# Designing a nanobody against a bacterial thioredoxin-like protein

The site on this bacterial thioredoxin-like fold protein posed a mixed chemical problem. Greasy side chains lay among charges, hydroxyls and exposed backbone, so a binder had to cover the former without stranding the latter.

Target sequence: MHVIEVLGSGCQKCQYVEKIVREVVHEAGLEAEVRHVTDYAEIASRGVLSTPGLVIDGTVVMAGRIPTRDQVAAWLGIG

Starting nanobody: QVQLVETGGGLVQAGGSLRLSCAASGNDFTFDIMGWFRQAPGKQRELVAAILPGDRIVYADSVKGRFTISRDNTKGSVYLQMNSLKPEDTAVYYCAAVRDGGDYPDELYWGRGTQVTVSS

Predicted structure:
């Protein structure tokens, strides 16, 4: 089971990242828990200051960007 | 165009102190977040301290009680007072600043880094 955290204040850019992640997980049939972390102190504790951020299984895979579906798939070991 | 310049790094004996400064060059900017990262050889860059929106302050556990972050918003400057330095604090220290991107991704700016070396 994957644990995926979307980091950001809940604005449209962060919601869009969450949508991409959930779609990739669903299409691949993966078991994953997707969390949205909105508190800046918690986001900073992961070493991220620029949002949106994405953490997959404890590893920060991106920050300050919008990922493509292919990038998310690759980070999850699907492509 | 934003350029961040760190000063105050150097060589110091364990138990000593250094004060790092970082200022935006050539521009008068207000940033939503300012902070410090460090990177030791062979390690990933890690957060040391940051001043977050609402003037909330976070520190890495390894530096709590020893380091103090402050900022001067009128100058776009951030400072790191480092006391009781240990050899494991040896790293290149980078200033970081973030401008909220609104509906766009946030803009992250890095300084060039300043070396801090703590001898035993």
């Amino acid at each position: 089971m994957h644990v995926i955290e979307v980091l950001g204040s809940g604005c449209q850019k962060c919601q869009y990242v969450e949508k991409i992640v959930r779609e990739v997980v669903h299409e691949a049939g993966l078991e994953a828990e997707v969390r949205h972390v909105t508190d800046y102190a918690e986001i900073a504790s992961r070493g991220v200051l620029s949002t949106p951020g994405l953490v997959i299984d404890g590893t920060v895979v991106m920050a300050g960007r919008i990922p493509t579906r292919d990038q998310v798939a690759a980070w999850l070991g699907i492509g | 165009q934003v350029q961040l310049v760190e000063t105050g790094g150097g060589l110091v004996q364990a138990g000593g102190s250094l004060r790092l400064s970082c200022a935006a060059s050539g521009n008068d900017f207000t940033f939503d977040i300012m902070g410090w990262f460090r990177q030791a050889p062979g390690k990933q860059r890690e957060l040391v301290a940051a001043i977050l929106p609402g003037d909330r302050i976070v520190y890495a556990d390894s530096v709590k009680g020893r380091f103090t972050i402050s900022r001067d918003n009128t100058k776009g400057s951030v400072y790191l007072q480092m006391n009781s330095l240990k050899p494991e604090d040896t790293a290149v220290y980078y200033c970081a600043a973030v401008r909220d991107g609104g509906d766009y991704p946030d803009e992250l700016y890095w300084g060039r880094g300043t070396q801090v070396t703590v001898s035993s």

Residues are numbered sequentially along each chain, not by an antibody scheme. All structures and binding changes here are a model's predictions, not measurements. Each step edited the working design, the best binder so far, and was compared with it.

## 1. Phe29Val and Gly102Asp

The binder's Phe29, in CDR1, had no steady target contact, while Gly102, in CDR3, made a backbone hydrogen bond to the target's Lys13. Together the edits lowered predicted affinity and were dropped. The variant could not be placed reliably, leaving its contacts unknown and neither edit singled out.

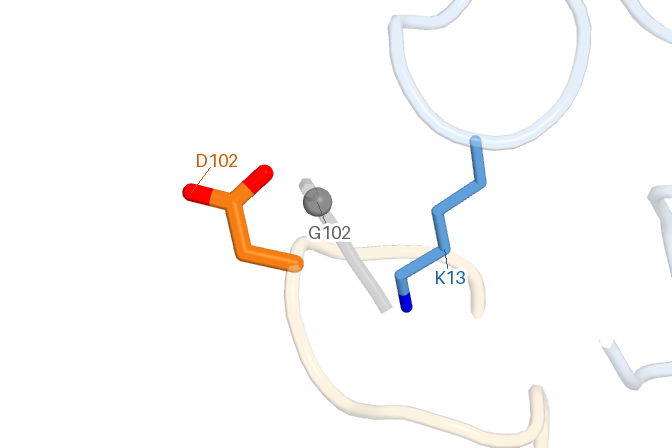
Gly102Asp beside Lys13, with the old side chain in gray, the new one in orange and target residues in blue. Each close-up shows one of several predicted models, with close polar atoms joined by dashes; some don't hold up in repeat predictions, and the text doesn't count them.

## 2. Asp106Leu

Asp106, in CDR3, formed a salt bridge with the target's Lys13, lay against Ser50 and Thr51, and hydrogen-bonded to both the backbone and side chain of Thr51. The model estimated that leucine greatly diminished binding. No dependable pose emerged, but leucine is similar in size, so losing the carboxylate was the likely cause.

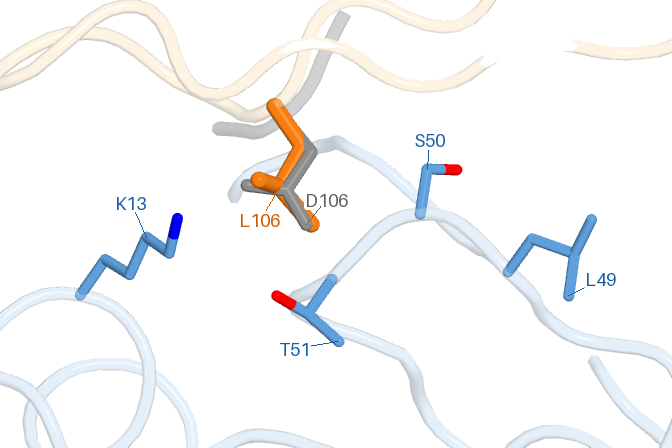
Asp106Leu laid onto the earlier pose, near the target's Lys13, Ser50 and Thr51.

## 3. Tyr104Gly

Tyr104, in CDR3, held the target's Lys13 through a backbone hydrogen bond. With glycine swapped in, the nanobody ended up a weaker predicted binder, of uncertain pose. Glycine keeps the bonding atoms, so the ring may have helped shape the loop.

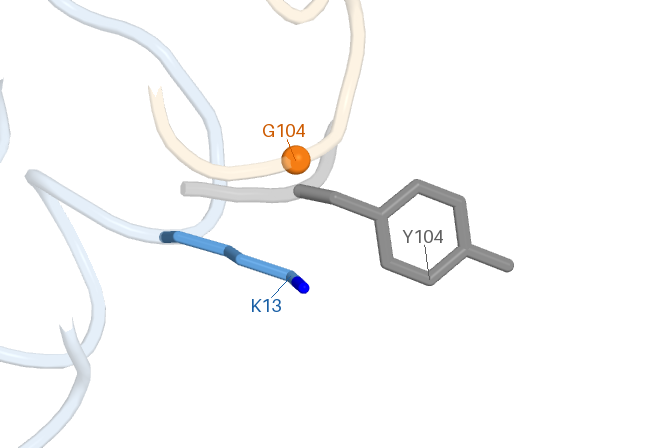
Tyr104Gly beside the target's Lys13.

## 4. Leu52Asn and Asp106Tyr

Leu52, in CDR2, rested on the target's helical Tyr40, Ala41 and Ala44, while Asp106 engaged Lys13, Ser50 and Thr51. The pair was predicted to leave a far poorer binder, with no settled placement. Either edit could have been responsible: one brought an amide to a nonpolar patch, and the other replaced a compact anion with a bulky ring.

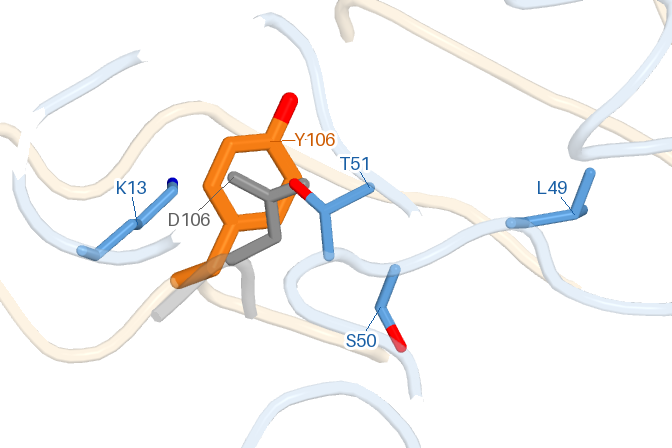
Asp106Tyr laid onto the earlier pose, near the target's Lys13, Ser50 and Thr51.

## 5. Gly101Thr

Gly101, in CDR3, only grazed the target's Lys13. Under this edit, computed affinity moved downward. The pose was unresolved, though a branched side chain may have been awkward at this point in the loop.

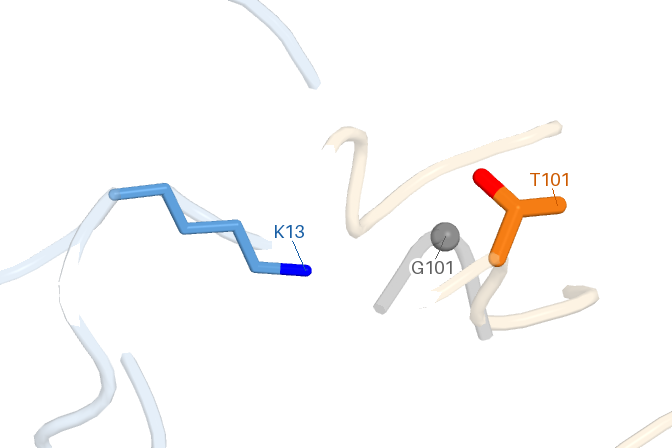
Gly101Thr laid onto the earlier pose, beside the target's Lys13.

## 6. Gly101Asp and Leu108Met

Both CDR3 residues were marginal contacts, Gly101 with the target's Lys13 and Leu108 with Ser50. There was reason to expect weaker binding from the pair. Without a trustworthy pose, contacts could not explain the loss, but adding an acid near the lysine evidently guaranteed no gain.

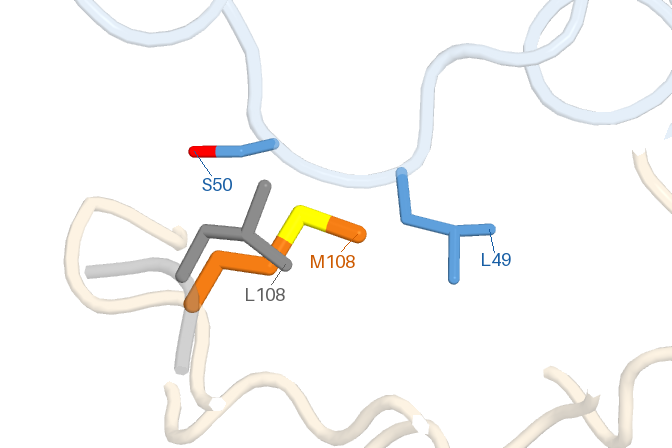
Leu108Met beside the target's Leu49 and Ser50.

## 7. Gly102Asp

This edit returned alone, replacing the glycine whose backbone bonded to the target's Lys13. It lowered predicted affinity and left the pose in doubt, so Phe29Val was not needed for the kind of loss seen in step 1. The loop may have relied on a backbone shape that glycine adopts more easily.

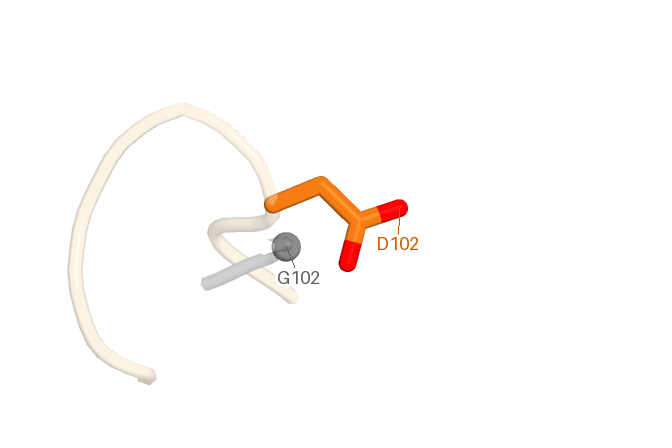
Gly102Asp laid onto the earlier pose, with no target residue close enough to be drawn.

## 8. Asp106Thr

Threonine replaced the aspartate that linked the target's Lys13 and Thr51. The model estimated that this diminished binding, and offered no firm pose. A hydroxyl can hydrogen-bond but cannot form a salt bridge, which suggested that polarity alone was insufficient.

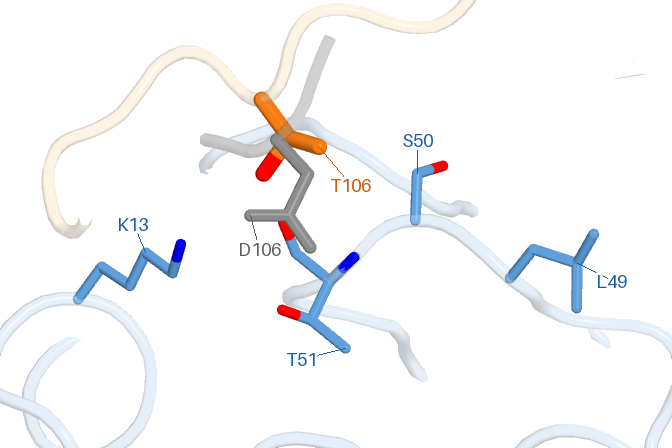
Asp106Thr laid onto the earlier pose, near the target's Lys13, Ser50 and Thr51.

## 9. Leu52Tyr and Tyr104Met

Leu52 covered the target's Tyr40, Ala41 and Ala44, and the Tyr104 backbone bonded to Lys13. With both swapped, the nanobody ended up a weaker predicted binder that could not be confidently positioned. Crowding at position 52 and loss of the ring at 104 were both plausible causes.

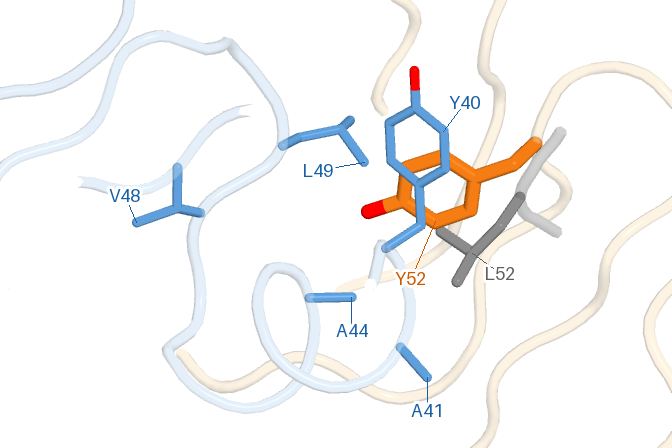
Leu52Tyr near the target's Tyr40, Ala41, Ala44 and Leu49.

## 10. Asp106Glu and Leu108Arg

Asp106 sat between the target's Lys13 and Thr51, and Leu108 brushed Ser50. These edits were predicted to leave a poorer binder, with its placement unclear. Glutamate kept the charge but may have overreached the hydrogen-bonding geometry; the arginine could equally have been at fault.

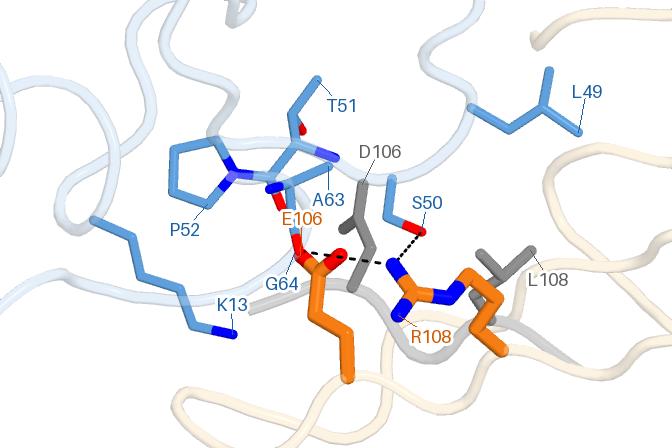
Asp106Glu and Leu108Arg near the target's Lys13 and its Leu49 to Pro52 loop.

## 11. Ile33Phe

Ile33, in CDR1, pressed against Leu49 in a target loop. With phenylalanine there, modelled affinity fell. No reliable pose was available, but the ring may have been too large for the space beside that leucine.

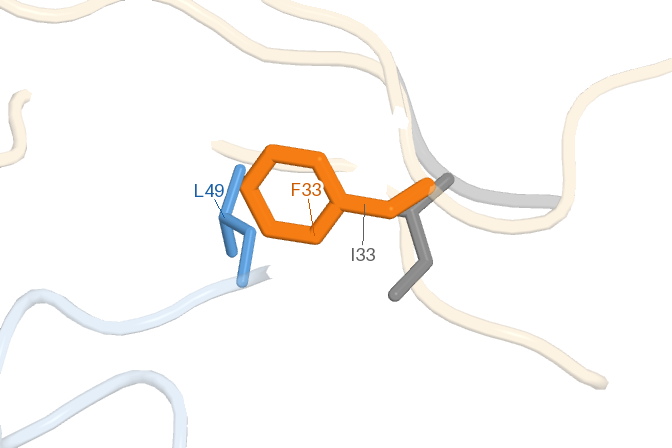
Ile33Phe laid onto the earlier pose, beside the target's Leu49.

## 12. Asp100Ile and Gly101Ala

In CDR3, Asp100 formed a salt bridge with the target's Lys13, which Gly101 scarcely reached. There was reason to expect stronger binding from the pair, and both edits entered the working design.

Ile100 now lay against the target's Tyr40. Ala101 made a backbone hydrogen bond to Lys13, while Gly102 lost its own. Covering the aromatic ring may have outweighed the lost salt bridge, especially as Asp106 still paired with the lysine. Alanine's methyl perhaps fitted where threonine and aspartate had not, though neither edit was isolated.

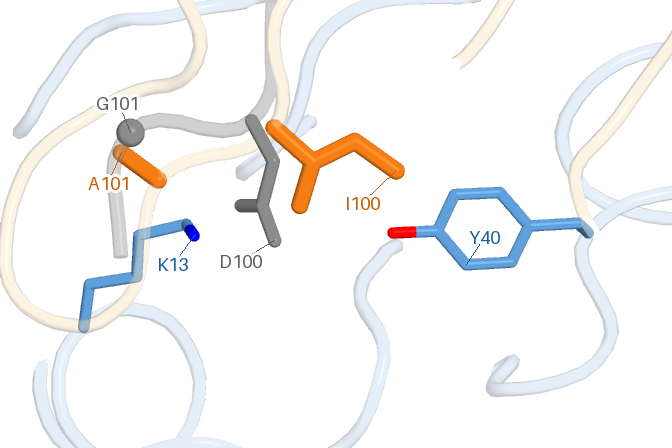
Asp100Ile and Gly101Ala with the target's Lys13 and Tyr40.

## 13. Leu108Met

In the new working design, Leu108 rested against the target's Ser50. Methionine raised predicted affinity and was kept. It retained Ser50 and also reached Leu49, probably because its flexible, unbranched chain could extend to that nonpolar neighbor. This cast suspicion on Gly101Asp in step 6, although the background had since changed.

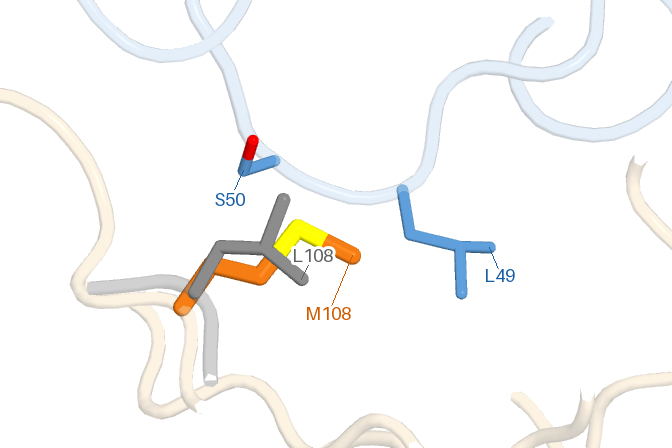
Leu108Met beside the target's Leu49 and Ser50.

## 14. Ile100Thr and Tyr104Leu

Ile100 lay on the target's Tyr40, and Tyr104 by now only skimmed Lys13. The model estimated that the pair diminished binding, so it was discarded.

Thr100 kept little contact with Tyr40. The backbones of Leu104 and Gly102 bonded to Lys13 as Ala101 let go, and the binder's Asp103 met the target's Gln12. These gains apparently did not offset reduced cover of Tyr40, loss of the ring at 104, or both.

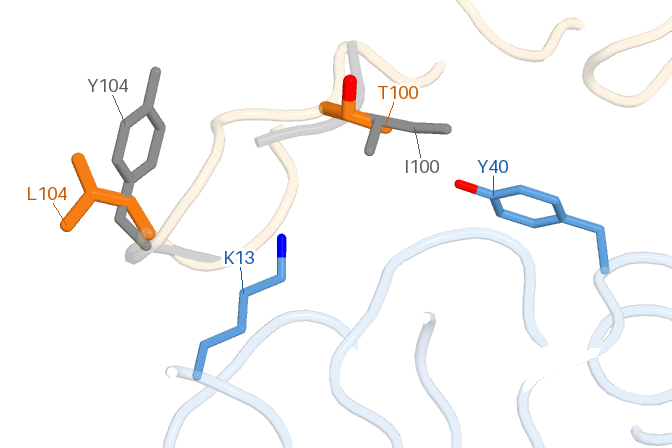
Tyr104Leu and Ile100Thr with the target's Lys13 and Tyr40.

## 15. Met34Asn and Leu52Val

Met34, in CDR1, had no steady target contact, while Leu52 spanned the target's Tyr40, Ala41 and Ala44. With both swapped, the nanobody ended up a stronger predicted binder, and both edits were carried forward.

Asn34 also stayed clear of the target. Val52 kept Tyr40 and Ala41, and the binder's Val58 picked up Ala44. A smaller nonpolar residue may have let CDR2 settle better against the helix, but an indirect effect of Asn34 could not be excluded.

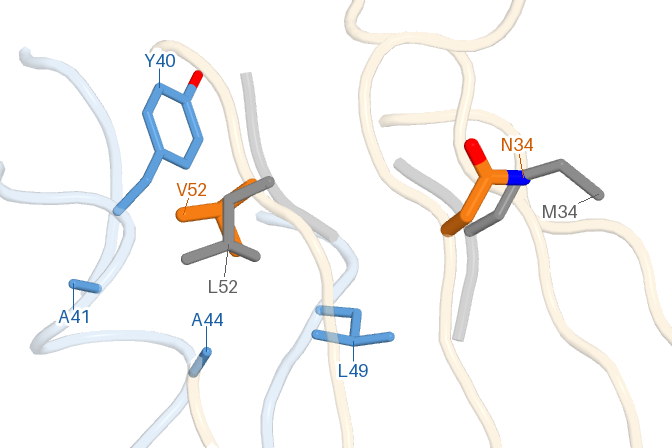
Leu52Val and Met34Asn, with the target's Tyr40, Ala41, Ala44 and Leu49.

## 16. Arg56Asp and Asp106Leu

Each old residue formed a salt bridge with the target: Arg56, in CDR2, with Asp39, and Asp106 with Lys13, alongside its bonds to Thr51. The pair was predicted to leave a far poorer binder and was not kept.

Asp56 put like charge beside Asp39. Leu106 still touched Ser50 and Thr51 but made none of the polar bonds. Ala101 also released Lys13, and the binder's Pro105 lost the target's Pro52 and Gly64. Repulsion probably contributed, though Asp106Leu alone had already been very costly in step 2.

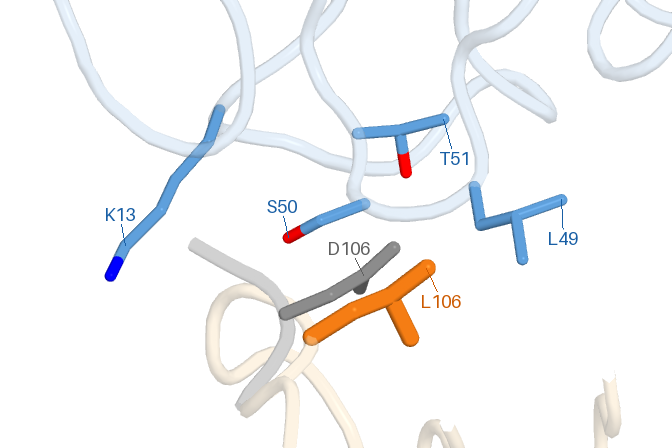
Asp106Leu near the target's Lys13, Leu49, Ser50 and Thr51.

## The resulting design and the target's preferences

The best design came from step 15 and carried Met34Asn, Leu52Val, Asp100Ile, Gly101Ala and Leu108Met. Its predicted binding was far better than at the start, with moderate confidence in the modelled interface.

Final nanobody: QVQLVETGGGLVQAGGSLRLSCAASGNDFTFDINGWFRQAPGKQRELVAAIVPGDRIVYADSVKGRFTISRDNTKGSVYLQMNSLKPEDTAVYYCAAVRIAGDYPDEMYWGRGTQVTVSS

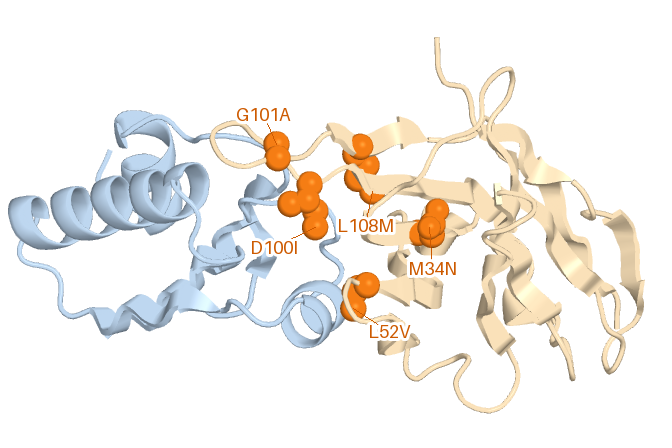
The whole final complex, with the target in pale blue, the binder in pale orange and side chains that differ from the start as orange spheres.

The predictions favored aspartate at binder position 106, joining the target's Lys13 to Thr51; every variant that replaced it lost ground. The best design also kept Arg56 opposite the target's Asp39, and Pro105 against its Pro52 and Gly64 to Ile66, though neither was tested alone.

Around those contacts, the predictions favored nonpolar side chains of modest size. The binder's Ile33, Phe37, Leu47, Ala50, Val98 and Met108 surrounded the target's Leu49, while Ile33, Val52, Pro53, Val58 and Ile100 covered the helix bearing Tyr40, Ala41 and Ala44. Near Lys13, they favored alanine at 101, glycine at 102 and a retained tyrosine at 104.

The choices to avoid, some seen only in paired edits, were larger rings at 33 or 52, threonine at 100 or 101, arginine at 108, added acids at 101 or 102, and a negative charge facing the target's Asp39.